Side-chain substitutions in a minibinder against Cwc22

The target is the MI domain of the pre-mRNA-splicing factor Cwc22 from Aspergillus fumigatus.

Target sequence: NLRRTIYLTIMSSIDFEECCHKLMKISLPPGLEPELPSMIIECCSQERTYSKFYGLIGERFAKINRLWSDLFEAAFAKYYDTIHRYETNRLRNIARFFGHMLSTDAIGWHVMSVIHL

Starting minibinder sequence: DEEEDEELDEEFEEITAGHNDKKMRHFRRYYKKARKYLKKARKKKGSKYDPEVVRLKYLALIFKYLAAVEAEALEDAEAEAEEEN

Computed backbone of the complex, before any changes:
Amino acid sequence: NLRRTIYLTIMSSIDFEECCHKLMKISLPPGLEPELPSMIIECCSQERTYSKFYGLIGERFAKINRLWSDLFEAAFAKYYDTIHRYETNRLRNIARFFGHMLSTDAIGWHVMSVIHL
Amino acid sequence: DEEEDEELDEEFEEITAGHNDKKMRHFRRYYKKARKYLKKARKKKGSKYDPEVVRLKYLALIFKYLAAVEAEALEDAEAEAEEEN
């Protein structure tokens, strides 16, 4: 299935450049585009420690097309809403992933509007 | 728990030490605000698994990592300036 294909592509890639090239070749059915950001972030969360590999992939996609930046912005809100369901290690990796996306302006800072301090 | 939070504060202080540019000042302010609300939430909720507690911890971590990225960029810029002189 699509999620497994994305997973195997990510795990078989030697660096983020190769990974991005392979991911861009995957045929995503209309309406399933959110599966790509979801799988990138989930793979990132599963690592023992955060790897910049994932941030670079997310950044590349978000910067080449507004579709991807919009989807990663939507993912920010979704992960914030559900973050309490993640073990501490996974939570840290997700925080570092979005930290990279924000610090590189890959996604807009307006996403922080979901946070009511 | 409170011990984990204190360790986070120590890491944040180490990361941000010596850096006081405008971005770092914003990250410190937001980090401290998130930590203030986290302390209140821990006392009010009584569970480290409560969604509000976890979300505030997550937010504090985001600002810590943003501060870390900014600190690295500033240190890299300082190193290059010294090499040129």

All structures and binding effects described here are computed, and would need experiments to confirm them.

Following H26K, F27I and L66A, the complex shows essentially unchanged predicted binding. Binder K26 only grazes the target, and I27 lacks the phenylalanine's contact with target W109. Alanine at binder position 66 gives up packing against target L102 but forms a backbone hydrogen bond to target S103. The starting design remains the reference, the best design so far, on which the next is built.

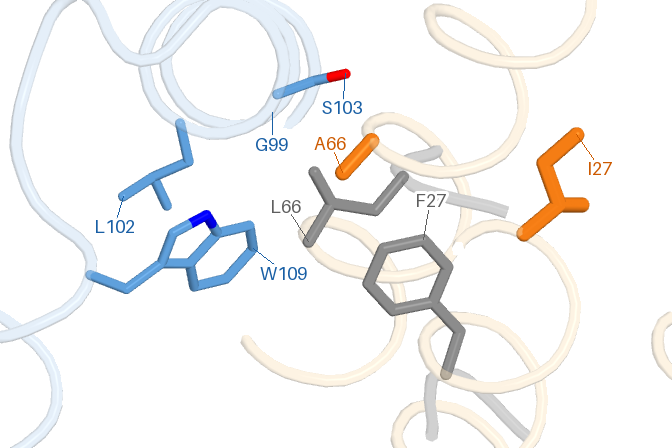
L66A and F27I near target G99, L102, S103 and W109, with old side chains gray, new ones orange and target residues blue. Here and below, any dashes link polar atoms that lie close in one sampled model; a bond that most other predictions lack is treated as absent in the text.

The binder bearing H26K alone is predicted to hold the target about as well as the reference. Neither histidine nor lysine makes a lasting target contact here, and the substitution is not kept.

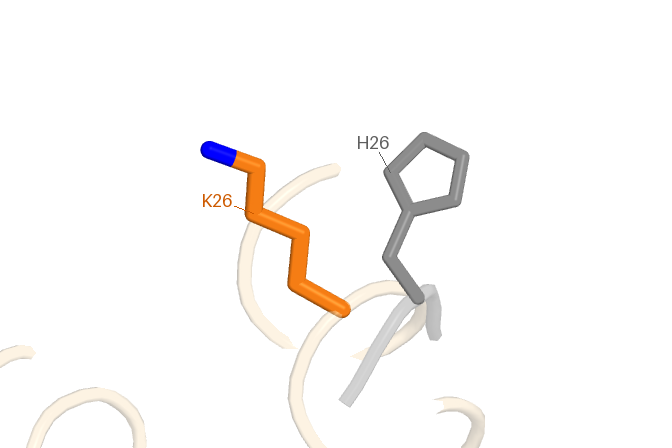
H26K, with the old binder laid onto the new pose and no target residue close enough to draw.

Together, H26K, Y37K and D76K appear slightly beneficial to modelled binding. Binder K37 retains the tyrosine's packing against target L117 and adds a hydrogen bond to the backbone of target H116. Binder K26 now meets target W109, while K76 makes no steady contact. No single substitution can be credited, and all three enter the reference.

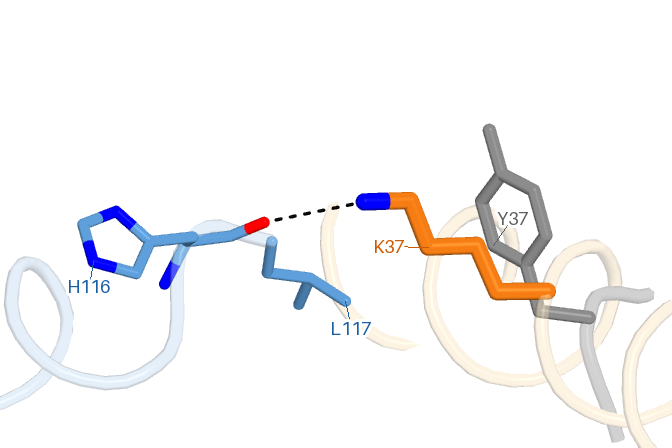
Y37K beside target H116 and L117.

Variant E75L is predicted to preserve affinity. Neither glutamate nor leucine engages the target from this position on the binder's third helix, and the reference stands.

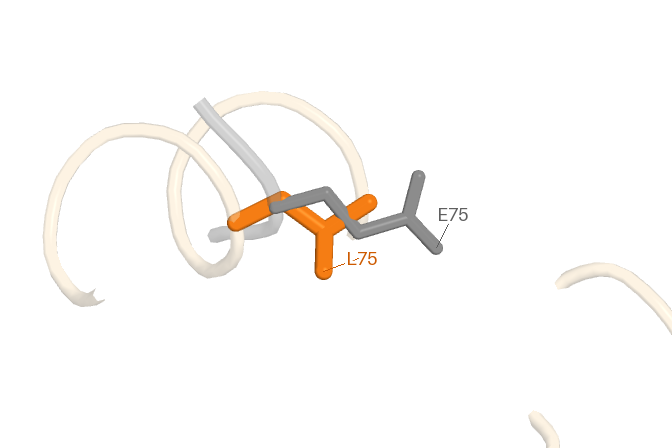
E75L, with no target residue close enough to draw.

Following D21E, Y58V and L59A, the complex shows impaired predicted binding. On the binder's third helix, V58 loses the tyrosine's contacts with target I94 and A95, and A59 loses target Y80. Binder loop residue 21 stays out of contact. Reduced hydrophobic packing is a likely cause, and the design is set aside.

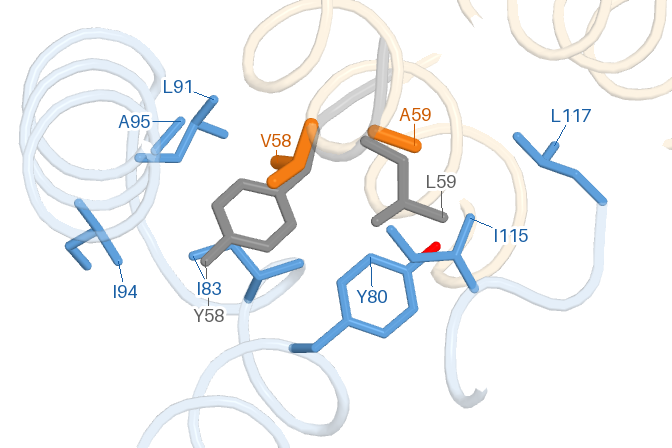
Y58V and L59A with target Y80, I83, L91, I94, A95 and I115.

The binder bearing only Y58V is predicted to bind far more weakly than the reference and is dropped. Tyrosine spans target Y80, I83, L91, I94 and A95, whereas valine reaches only I83 and L91, probably leaving this hydrophobic pocket underfilled. The contacts do not clearly explain why the preceding combination suffers less.

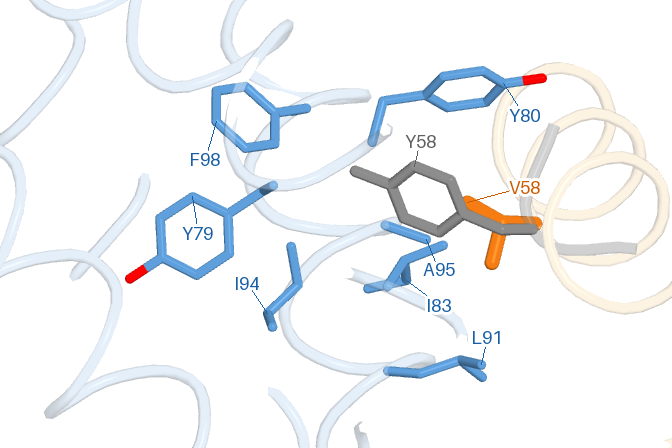
Y58V among target Y80, I83, L91, I94 and A95.

The combination of A34W, P51H and L66F appears strongly detrimental to computed binding and is rejected. Binder residue 34 trades target L117 for I115, residue 51 still meets target H84, and residue 66 loses target G99. Binder K33 and K37 also lose hydrogen bonds to the target backbone. The added bulk may hold the surfaces apart, though no one substitution can be blamed.

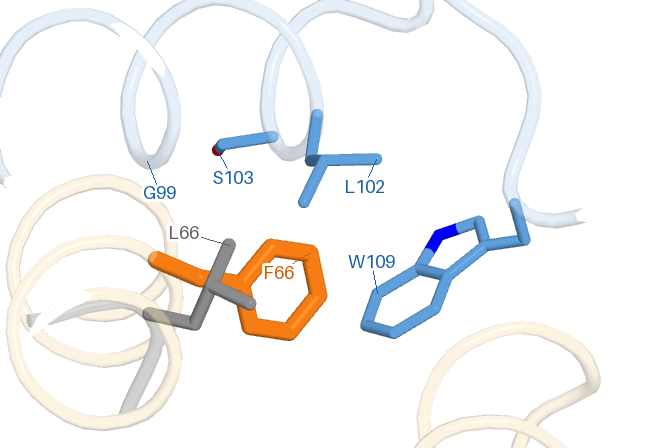
L66F beside target G99, L102, S103 and W109.

Variant F27I is predicted to enhance affinity and becomes the reference. Isoleucine, on the binder's second helix, preserves the phenylalanine's contact with target W109. Binder K23 now also reaches that tryptophan, forms a salt bridge with target D105 and hydrogen-bonds to the backbone of target S103. The smaller side chain may let the helix settle more favorably, although no net gain accompanies it in the first design, where its neighbors differ.

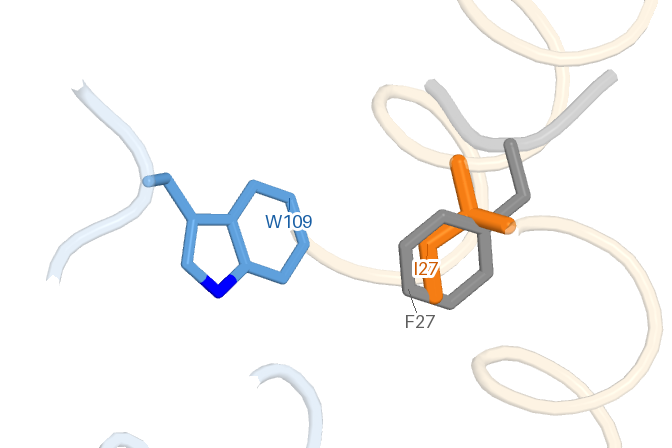
F27I beside target W109.

Following I62Y, the complex shows weaker predicted binding, so isoleucine stays. Tyrosine retains the contacts with target F76 and A95 and adds I83 and L91, but binder K37 loses its hydrogen bond to target H116, and binder P51 leaves target H84. A large ring with a polar hydroxyl may fit this hydrophobic site only at a cost elsewhere.

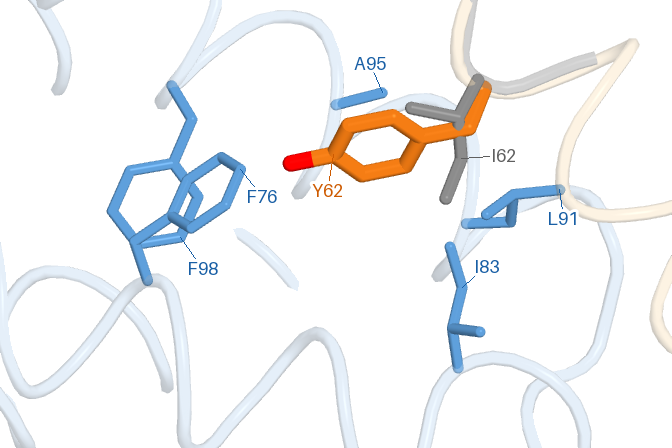
I62Y among target F76, I83, L91, A95 and F98, with the old binder laid onto the new pose.

The binder bearing K23Y, R55I and I62F is expected to hold the target far less well than the reference and is discarded. Removing the two positive charges abolishes salt bridges to target D105 and D81. Binder F62, like tyrosine before it, extends to target I83 and L91, and the pose shifts. Lost charge pairing and crowding may both contribute.

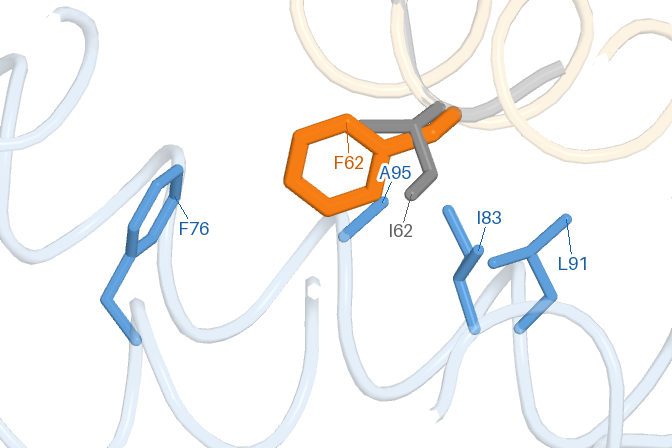
I62F among target F76, I83, L91 and A95, with the old binder laid onto the new pose.

K33Y appears inconsequential for predicted binding and is not retained. Tyrosine rests against target L117 as lysine does, but lacks its hydrogen bond to that residue's backbone. New hydrogen bonds from binder K37 and R55 may compensate.

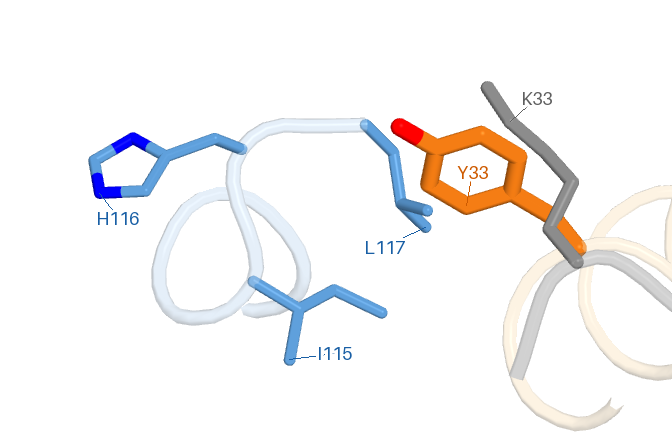
K33Y near target I115, H116 and L117.

Variant K23R is computed to raise affinity slightly and is carried forward. Like lysine, arginine pairs with target D105, bonds to the backbone of target S103 and lies against target W109. Its guanidinium group may offer better hydrogen-bond geometry, but the unchanged contacts do not explain the gain.

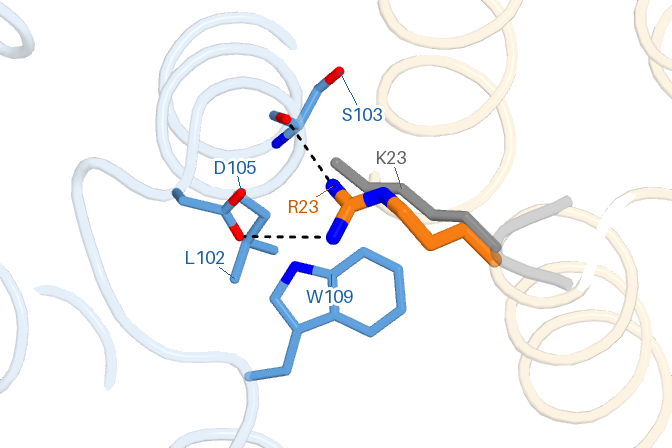
K23R with target L102, S103, D105 and W109.

Following Y58F, the complex shows much the same modelled binding, and the reference keeps tyrosine. Phenylalanine covers the same target residues, Y80, I83, L91, I94 and A95. Set beside Y58V, this suggests that the ring matters and the hydroxyl is dispensable.

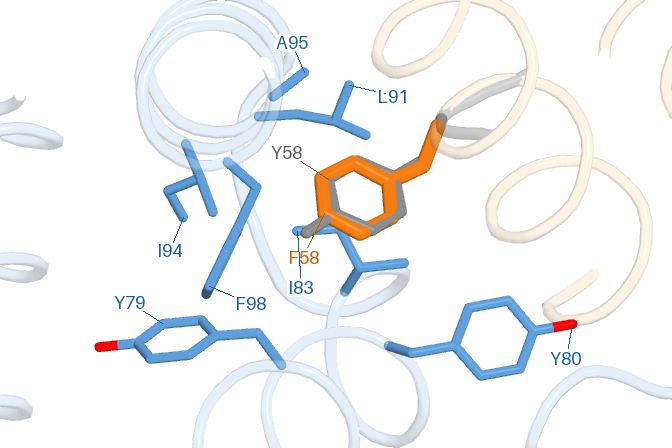
Y58F among target Y80, I83, L91, I94 and A95.

The binder bearing L66N is predicted to bind about as well as the reference, which is retained. Asparagine keeps the leucine's contacts, adds target G99 and hydrogen-bonds to the backbone of target S103. Binder E70 loses its own bonds to that serine, perhaps cancelling any benefit.

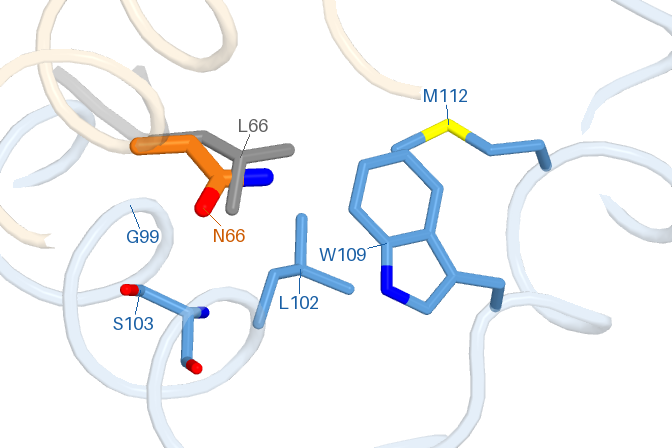
L66N near target G99, L102, S103 and W109.

R55N appears to make little difference to computed binding, and arginine stays in the reference. Asparagine, on the binder's third helix, gives up the salt bridge and hydrogen bond to target D81, but still lies against target Y80 and I83, keeps the bond to the Y80 backbone and forms new hydrogen bonds with target H84. These may stand in for the lost charge pair, something the nonpolar isoleucine tried earlier could not offer.

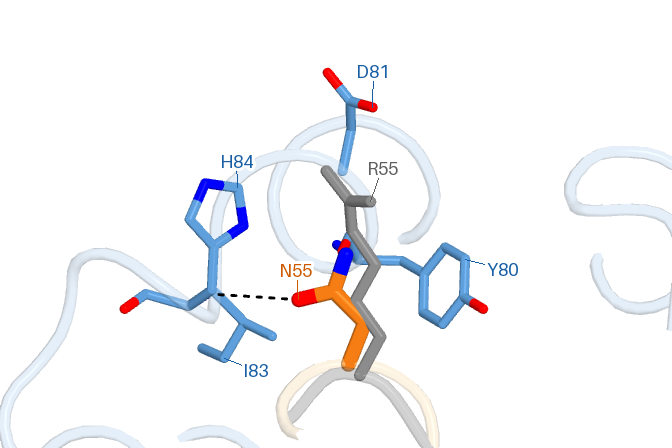
R55N with target Y80, D81, I83 and H84.

Variant L66A is predicted to enhance affinity slightly and becomes the reference. Alanine gives up the leucine's packing against target L102, S103 and W109, sitting instead against target G99 with a backbone hydrogen bond to S103. Binder I62 gains target F98, and binder F63 gains target W109. A methyl group may allow closer helix packing in this background, although the first design shows no net benefit with it.

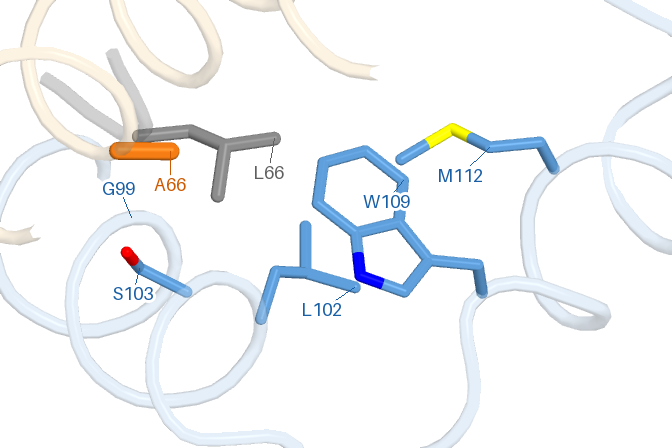
L66A near target G99, L102, S103 and W109.

Following K37F, L56M and Y58L, the complex shows severely impaired predicted binding, and the design is rejected. Binder residue 37 still rests on target L117, and residue 56 still only brushes it. Leucine at binder position 58 keeps most of the tyrosine's partners but misses target I94, while binder R23 loses its links to target S103 and D105. Loss of the aromatic ring is a plausible cause, in line with Y58V, but its effect is not isolated here.

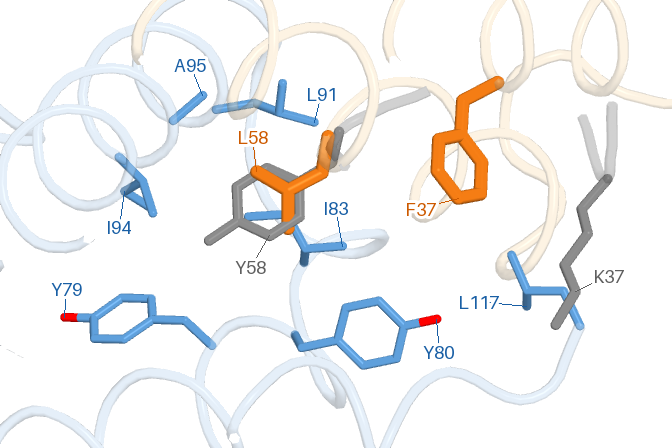
Y58L and K37F with target Y80, I83, L91, I94, A95 and L117.

The best design overall carries K23R, H26K, F27I, Y37K, L66A and D76K, and is predicted to bind far better than the starting minibinder, with a confidently modelled interface.

Final minibinder sequence: DEEEDEELDEEFEEITAGHNDKRMRKIRRYYKKARKKLKKARKKKGSKYDPEVVRLKYLALIFKYAAAVEAEALEKAEAEAEEEN

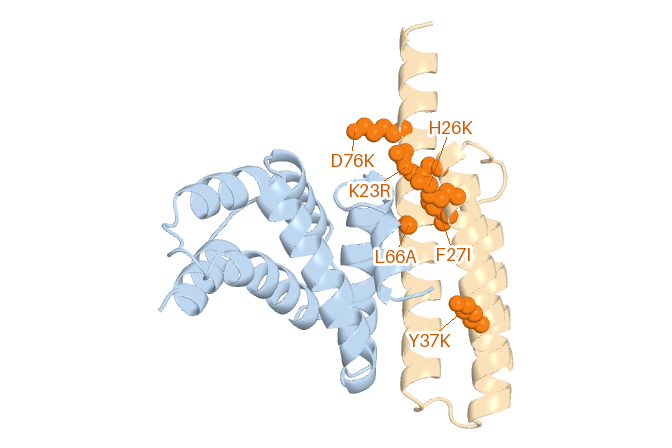
The final complex, with the target pale blue, the binder pale orange and the side chains that differ from the start as orange spheres.

The predictions favor a binder whose third helix fills the target's hydrophobic surface without crowding it. The clearest preference is for an aromatic ring, tyrosine or phenylalanine, at binder position 58, set among target Y80, I83, L91, I94 and A95. Isoleucine is favored at binder position 62, against target F76, A95 and F98, with binder L59 and F63 extending the nonpolar face. Alanine has a slight edge over leucine at position 66, opposite target G99, where asparagine is also tolerated. Position 55 accepts either arginine or asparagine, both able to hydrogen-bond to the stretch from target Y80 to H84.

On the binder's second helix, the predictions favor a positive charge, preferably arginine, at position 23 near target D105, and isoleucine over phenylalanine at position 27 beside target W109. Binder K26 and Y30 also cover that tryptophan, while K33 and K37 lie along target L117. The models argue against a small side chain at binder position 58 and an aromatic ring at 62. They also caution against bulky rings at 34 and 66, and against removing the charges at 23 and 55 together, although that evidence comes only from combined substitutions.